Target: Streptococcus ATP synthase subunit delta

Target sequence: MDKKTQAVTEIYAKSLVEVALERDSVPIIYDEVRAILSVLDDQQVQDFLASKAIDLSAKSEVVRLFQESCSNYMKQFLEIILQNERQQLLYLIMKEVLKELSLKTHIFDIEVTTAVALSDDQKERLTALVEKKFALTKRNLIEKIDDEIIGGFIIKANNKVIDTSIRSQLQELKMNLK

Starting minibinder: SLEDMSWEERMLFKVDMMLVFYYAKKNGNEEDLEEKLEEIRERYRVLSDEEMEEYRKYYAKKFGIDLDQ

Modelled complex:
Amino acid sequence: MDKKTQAVTEIYAKSLVEVALERDSVPIIYDEVRAILSVLDDQQVQDFLASKAIDLSAKSEVVRLFQESCSNYMKQFLEIILQNERQQLLYLIMKEVLKELSLKTHIFDIEVTTAVALSDDQKERLTALVEKKFALTKRNLIEKIDDEIIGGFIIKANNKVIDTSIRSQLQELKMNLK
Amino acid sequence: SLEDMSWEERMLFKVDMMLVFYYAKKNGNEEDLEEKLEEIRERYRVLSDEEMEEYRKYYAKKFGIDLDQ
Repeated sequence: MDKKTQAVTEIYAKSLVEVALERDSVPIIYDEVRAILSVLDDQQVQDFLASKAIDLSAKSEVVRLFQESCSNYMKQFLEIILQNERQQLLYLIMKEVLKELSLKTHIFDIEVTTAVALSDDQKERLTALVEKKFALTKRNLIEKIDDEIIGGFIIKANNKVIDTSIRSQLQELKMNLK
Repeated sequence: SLEDMSWEERMLFKVDMMLVFYYAKKNGNEEDLEEKLEEIRERYRVLSDEEMEEYRKYYAKKFGIDLDQ
């Protein structure tokens, strides 16, 4: 992403985050951003909004669909997006808002890598452990299966890593024997 | 009905419909429209046939597509 696009994205995202914090509306705005992103995560929708071949009026119609169902603050924000013709940046802006809200509220994705799939009960216990240890609230639990970790687990959240995998322990042993 | 769908499902349905009609009009490929609409109908079975026909007519009018075939 070029520097100009990043700067514009950050300016719009910061304004919505500030409104959410100042108006004590973080839960509502957070949920609306997540909901809009669930639609925008569809690759066809992303391609539609990003394409220079698609008429601006058609892109605006998509944004107005979201606008109709949102809180007054989000309605006003989306109107600013429409007035400044930034429809092609909506996905990037919503992702940046979610990132900034996560940092300020301590709500994060938890990524776990194991050799075998976790049961639902194991996922719930792991989530509770990570939330307590890292002082965060789970947004999503993202499970990855990597049979090359012989045992143990690798957890990533908020730029923190716990790696208890046997593969990592053996790598440490190899380094110490050299 | 649409009322039985989550907000996300309702928005995805409306966006799917808009994209199908937009591309049908823009590319002049209106013959594929009914096939694409059947795919949407299968994805959103909660909608009754009457509800789906109402939306089909609504978007056809919005994008200037003649459904009289």

All structures and binding effects described here were predicted by computation, and none was measured.

## Trial 1: Y58K

The swap Y58K, in the binder's third helix, was predicted to be neutral. Neither the tyrosine nor the lysine held a lasting contact with the target, which may explain the indifference. Elsewhere, binder Lys26 lost its salt bridge to target Asp55 at no apparent cost. The starting design remained the incumbent, the best design so far and the basis for the next trial.

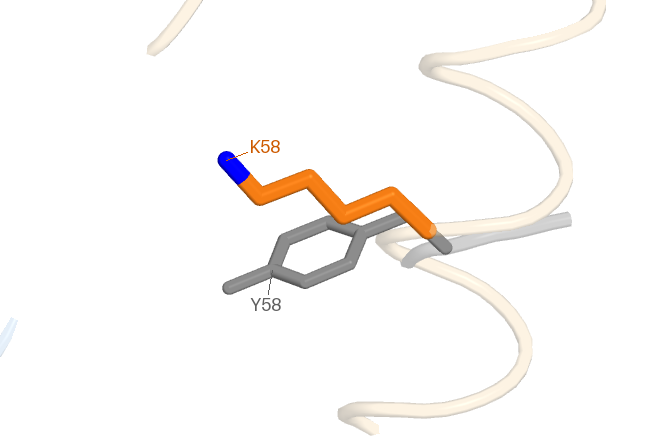
Y58K, with the old side chain in gray and the new in orange; target residues, blue in the close-ups, are too distant to appear here. Throughout, dashed lines are the polar contacts of just the one model drawn; the text goes by what most predictions agree on, which may be fewer bonds.

## Trial 2: L19A

L19A, in the first helix, gave a poorer predicted binder and was dropped. Binder Leu19 had rested against target Gln44 and Phe48, whereas the alanine variant could not be placed reliably. A lone methyl group was probably too short to cover this patch, though there were no dependable new contacts to confirm that.

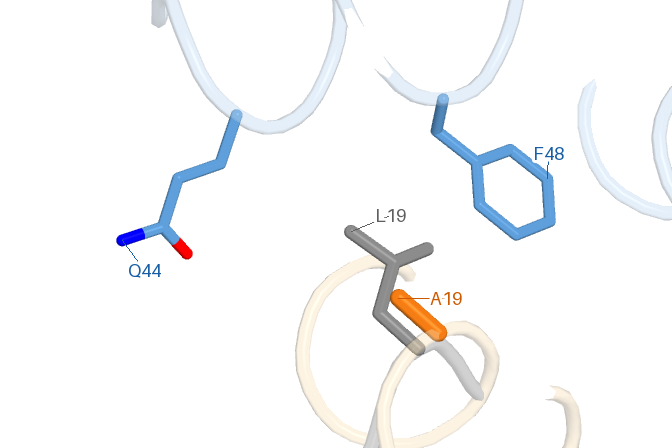
L19A beside target Gln44 and Phe48.

## Trial 3: L19F and Y58K

With L19F and Y58K together, the modelled interface improved, and both swaps entered the incumbent. Binder Phe19 kept the leucine's contacts with target Gln44 and Phe48 and also reached Val45. Lys58 again found no stable partner, and the salt bridge from binder Lys26 to target Asp55 again disappeared. Since Y58K alone had been neutral, the gain most likely came from the phenyl ring covering more nonpolar surface.

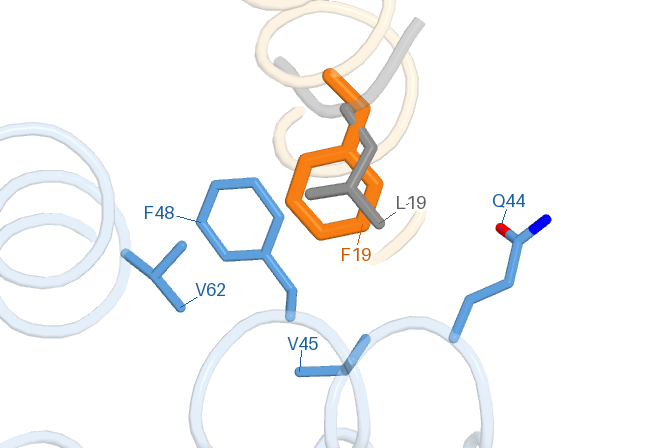
L19F among target Gln44, Val45, Phe48 and Val62.

## Trial 4: M11L

The first-helix swap M11L was predicted to be strongly deleterious, so Met11 stayed. Both side chains lay against target Val39, Leu65 and Phe66, and binder Lys14 even gained a salt bridge to target Glu68, so the contacts did not explain the loss. One possibility is that this site suits a slender, flexible methionine better than a branched side chain of similar size.

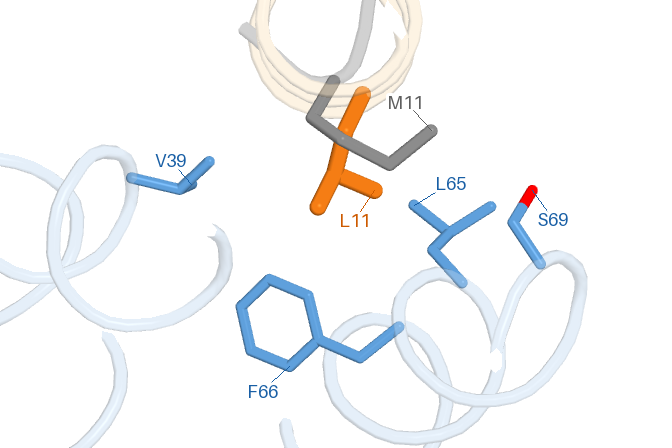
M11L with target Val39, Leu65, Phe66 and Ser69.

## Trial 5: L12M

L12M, at the next position along the helix, was predicted to stabilize the complex and was carried forward. Binder Leu12 had met only Val39 on the target, while Met12 extended to Asp42 as well. The longer, unbranched chain plausibly helped by lying across more of the target's surface.

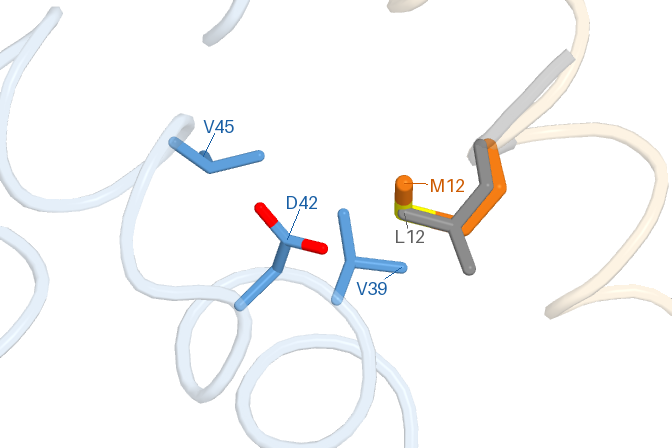
L12M near target Val39, Asp42 and Val45.

## Trial 6: M18A

The M18A variant scored far below the incumbent and was discarded. From the first helix, binder Met18 had nestled against target Glu61, Val62 and Leu65, but alanine sustained no contact. Binder Trp7 also lost touch with target Phe66, and binder Tyr22 lost a hydrogen bond to target Asp55. Removing so much side chain probably left a gap in the middle of the interface and loosened the fit on either side.

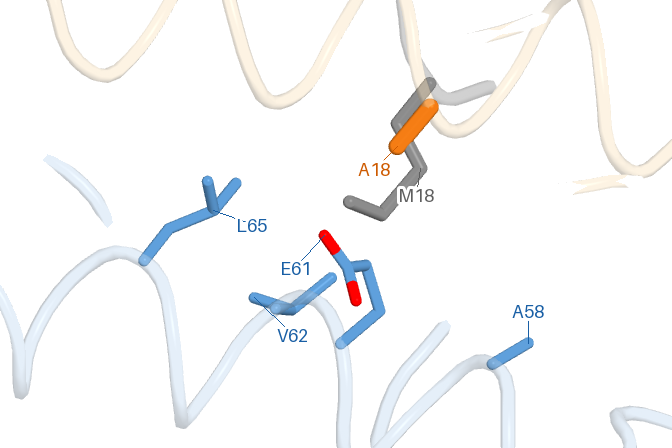
M18A facing target Ala58, Glu61, Val62 and Leu65.

## Trial 7: W7L

W7L, near the start of the first helix, was predicted to be beneficial and joined the incumbent. Trp7 had contacted target Ala35, Ile36, Phe66 and Ser69, with a hydrogen bond to the serine. The smaller Leu7 sat against target Glu32, Ala35 and Ser69.

Its neighbours adjusted: binder Glu8 gained contact with target Ala35, and binder Met11 exchanged target Leu65 for Ala35 and Ile36. Removing the bulky indole may have let this end of the helix settle more closely, outweighing the loss of the tryptophan's hydrogen bond and those from binder Tyr22 to target Asp55.

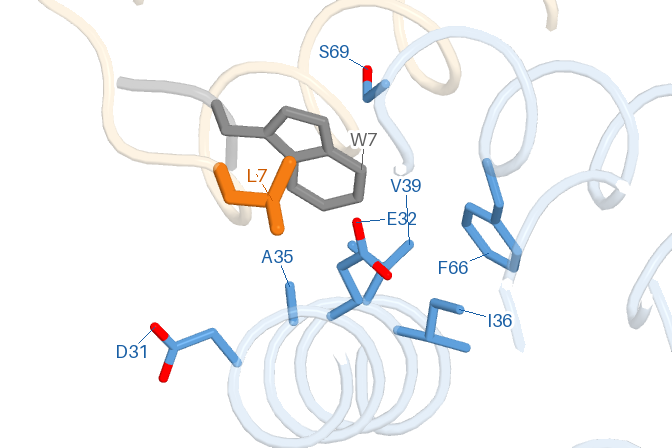
W7L with nearby target residues, including Glu32, Ala35, Ile36, Phe66 and Ser69.

## Trial 8: M12V

The modelled interface deteriorated with M12V, and the methionine was retained. In the incumbent, Met12 spanned target Val39, Asp42 and Val45, whereas valine only grazed Val39. Binder Glu8 also came away from target Ala35. Together with the earlier advantage of methionine over leucine, this suggested that position 12 needs reach as well as hydrophobicity.

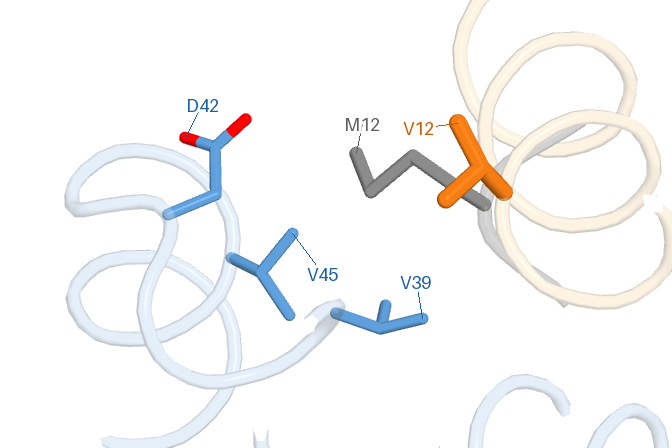
M12V opposite target Val39, Asp42 and Val45.

## Trial 9: E8R and R10K

The first-helix pair E8R and R10K scored about level with the incumbent and was not adopted. Like the glutamate, binder Arg8 leaned on target Ala35 and Ser38, and it added a hydrogen bond to Ser38. At position 10, arginine and lysine alike only brushed target Ser69. Both positions seemed peripheral, although a joint trial could not exclude effects that cancelled.

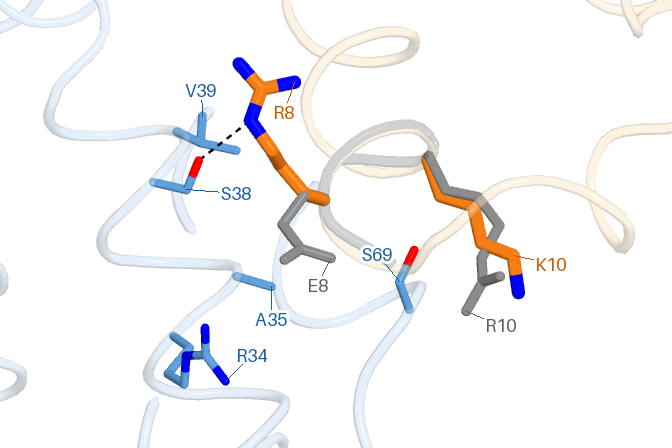
E8R and R10K with target Arg34, Ala35, Ser38, Val39 and Ser69.

## Trial 10: Y22F

Y22F, late in the first helix, left predicted binding essentially unchanged, and the incumbent kept Tyr22. Either ring fitted against target Phe48, Ile54 and Ala58, though in the variant binder Lys62 lost its packing against target Glu61. The ring appeared to do the work at this position, with the hydroxyl contributing little.

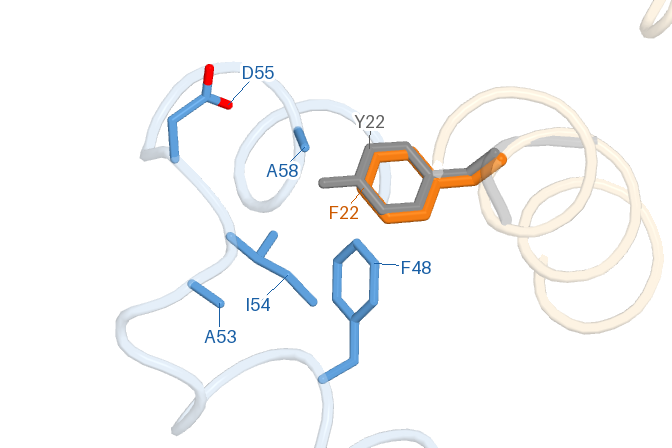
Y22F alongside target Phe48, Ala53, Ile54, Asp55 and Ala58.

## Trial 11: M18W and F19L

Combining M18W with F19L was predicted to be neutral, and neither swap was kept. Binder Trp18 preserved the methionine's contacts with target Phe48, Glu61, Val62 and Leu65 and added Ala58, while Leu19 gave up target Val45. Binder Val15 and Tyr23 gained contacts with target Val39 and Ile54, respectively. The third helix, however, lost its salt bridge to target Glu68 and its packing against Leu65 and Glu61. Tryptophan may have compensated for the smaller residue at 19, but it was not tested alone.

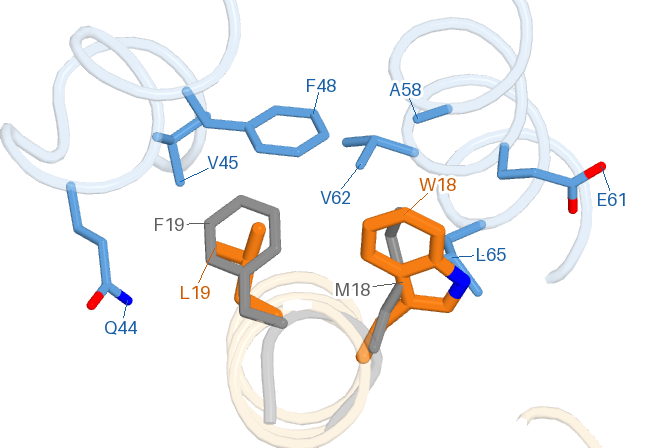
M18W and F19L amid target Gln44, Val45, Phe48, Ala58, Glu61, Val62 and Leu65.

## Trial 12: E8R

On its own, E8R made neither a better nor a poorer predicted binder, so Glu8 remained. Arg8 again kept the contacts with target Ala35 and Ser38 and formed a hydrogen bond to the serine. Exposed polar groups can bond equally well to water, which may be why the new bond brought no gain. Reversing the charge also seemed to matter little.

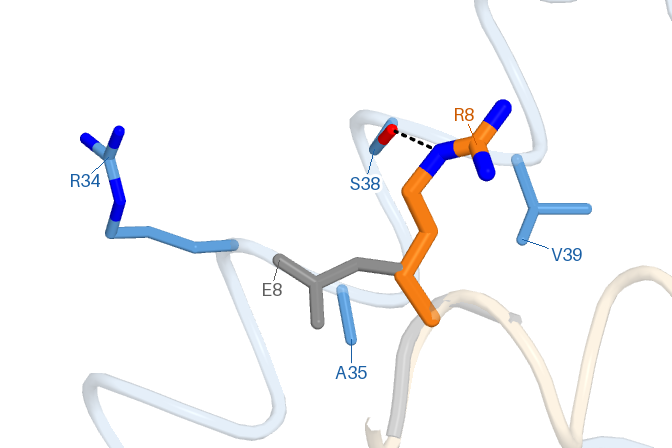
E8R next to target Arg34, Ala35, Ser38 and Val39.

## Trial 13: R10H and V15M

R10H with V15M was predicted to destabilize the complex severely, and the incumbent stood. Binder His10, like the arginine, only skimmed target Ser69. Val15, midway along the first helix, had lightly touched target Val39, Val45, Val62, Leu65 and Phe66, whereas Met15 pressed against Val39, Val45 and Val62.

Binder Lys14 gained a hydrogen bond to the backbone of target Leu65, but binder Met12, Lys26 and Tyr59 lost their respective contacts with target Asp42, Ala53 and Leu65. The longer residue at 15 may have wedged the surfaces apart, though neither swap was isolated.

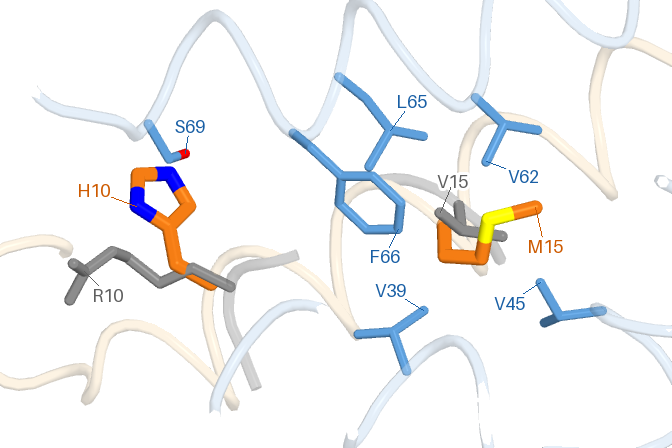
R10H and V15M with target Val39, Val45, Val62, Leu65, Phe66 and Ser69.

## Trial 14: L7K and E8H

The variant carrying L7K and E8H scored below the incumbent and was set aside. Binder Lys7 still lay along target Glu32 and Ala35, but met Ser69 through a hydrogen bond to its backbone. His8 hydrogen-bonded to target Ser38 and traded Ala35 for Val39, while binder Lys14 lost its hydrogen bond to target Ser69. Placing a charge in the leucine's spot may have been costly, but either swap could have been responsible.

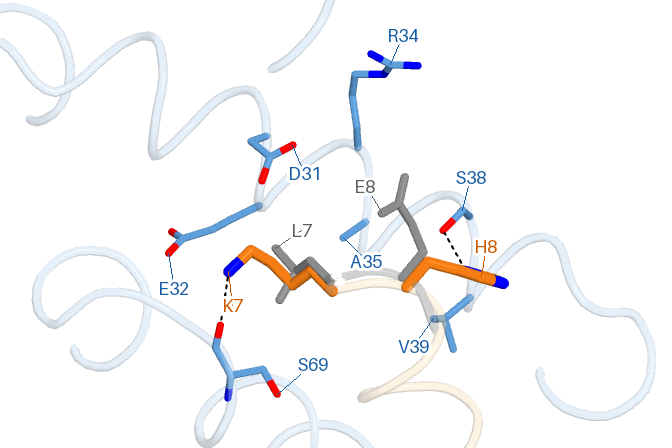
L7K and E8H with surrounding target residues, including Glu32, Ala35, Ser38, Val39 and Ser69.

## Trial 15: Y23F

With Y23F, toward the end of the first helix, the modelled interface held steady, and the swap was not retained. Binder Phe23 kept the tyrosine's contact with target Phe48 and added Ile54. The hydroxyl seemed dispensable, and the extra contact was apparently too minor to matter.

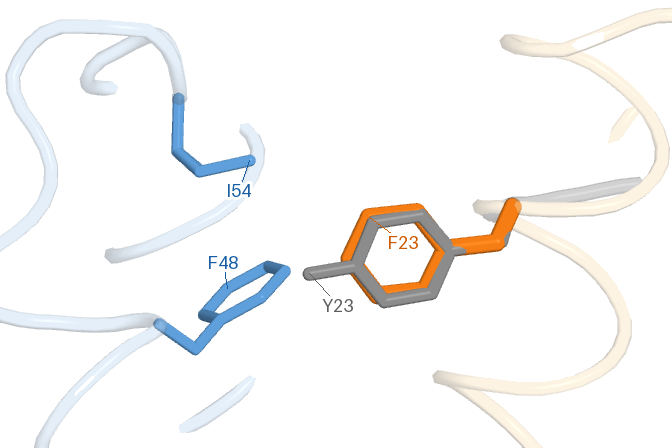
Y23F beside target Phe48 and Ile54.

## Trial 16: M11V

M11V was predicted to be deleterious and was rejected. Binder Met11 had stretched across target Ala35, Ile36, Phe66 and Ser69, whereas valine met only Val39 and Phe66. Closer packing of binder Val15 against target Leu65 did not make up the difference. With both leucine and valine faring poorly, the site appeared to prefer a long, unbranched side chain.

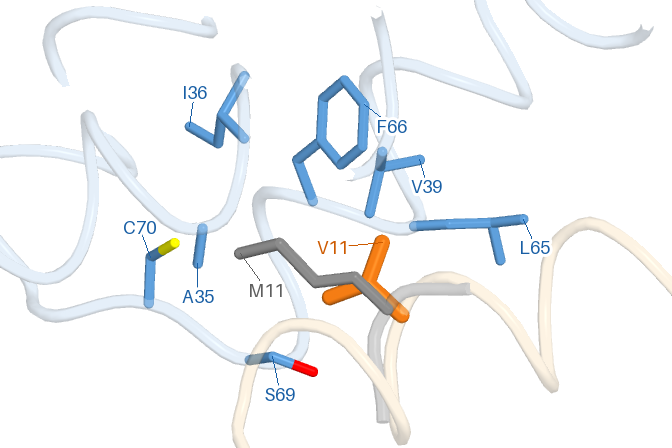
M11V among target Ala35, Ile36, Val39, Leu65, Phe66, Ser69 and Cys70.

## Trial 17: K14I and F19Y

Together, the first-helix swaps K14I and F19Y produced a far poorer predicted binder, and both were dropped. In the incumbent, binder Lys14 lay on target Leu65, formed a salt bridge with Glu68 and hydrogen-bonded to Ser69, while binder Phe19 covered target Gln44, Val45 and Phe48. Neither new side chain could be positioned with confidence. Isoleucine cannot make the lysine's polar contacts, but their role in the loss remained conjecture.

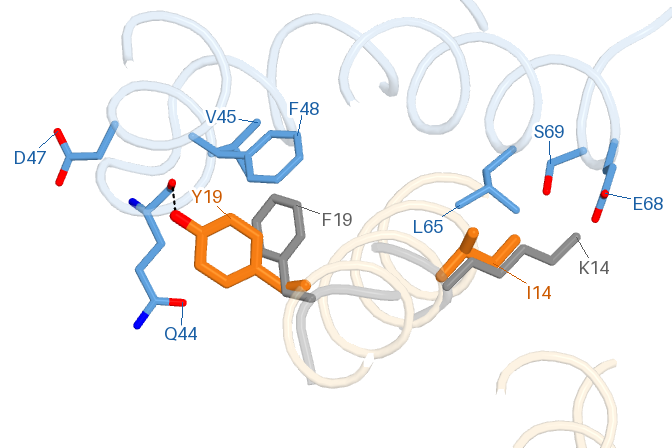
K14I and F19Y with target Gln44, Val45, Asp47, Phe48, Leu65, Glu68 and Ser69.

## Trial 18: F19Y

F19Y alone was predicted to destabilize the complex, leaving the incumbent in place. Binder Tyr19 retained the contacts with target Gln44, Val45 and Phe48 and added a hydrogen bond to the Gln44 backbone, so the contacts offered no clear cause. Perhaps that bond did not repay the cost of stripping water from the hydroxyl. The loss was smaller than in trial 17, suggesting that K14I had done additional harm there.

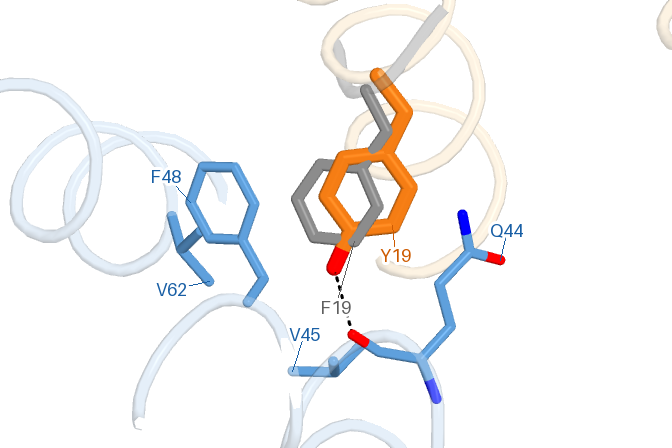
F19Y against target Gln44, Val45, Phe48 and Val62.

## Final design

The best design overall was the incumbent established in trial 7. It carried W7L, L12M, L19F and Y58K, had a confidently modelled interface and was a far better predicted binder than the start.

Final sequence: SLEDMSLEERMMFKVDMMFVFYYAKKNGNEEDLEEKLEEIRERYRVLSDEEMEEYRKKYAKKFGIDLDQ

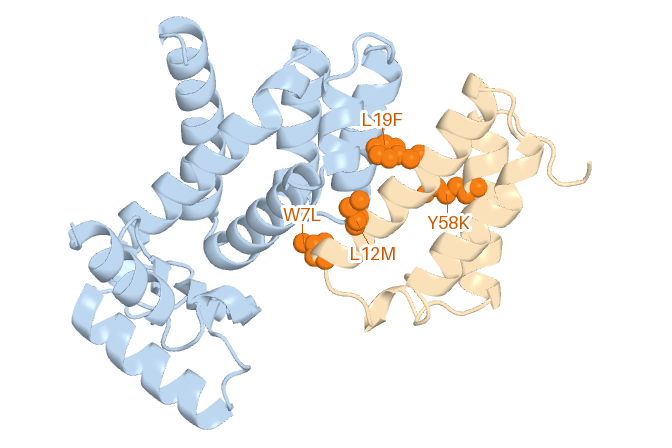
The whole final complex, with the target in pale blue, the binder in pale orange and the side chains that differ from the start as orange spheres.

## What the target wants from a binder

The predictions favored a largely nonpolar face on the binder's first helix, with side chains matched in shape to each site. Methionine was preferred at 11, against target Ile36 and Phe66, and at 12, across target Val39, Asp42 and Val45. Position 18 needed a large hydrophobic residue over target Val62 and Leu65, and position 19 did best with phenylalanine beside target Val45 and Phe48. Leucine was preferred to tryptophan at 7. Less direct evidence, from paired swaps, supported keeping a compact valine at 15 and a lysine at 14, within reach of target Glu68.

Binder positions 22 and 23 accepted either tyrosine or phenylalanine, position 8 accepted either charge, and Y58K was neutral alone, although Lys58 paired with target Glu68 in the final model. The predictions argued against alanine at 18 or 19, branched replacements for methionine at 11 or 12, and a hydroxyl on the ring at 19. Overall, they rewarded well-fitted nonpolar packing more than added hydrogen bonds.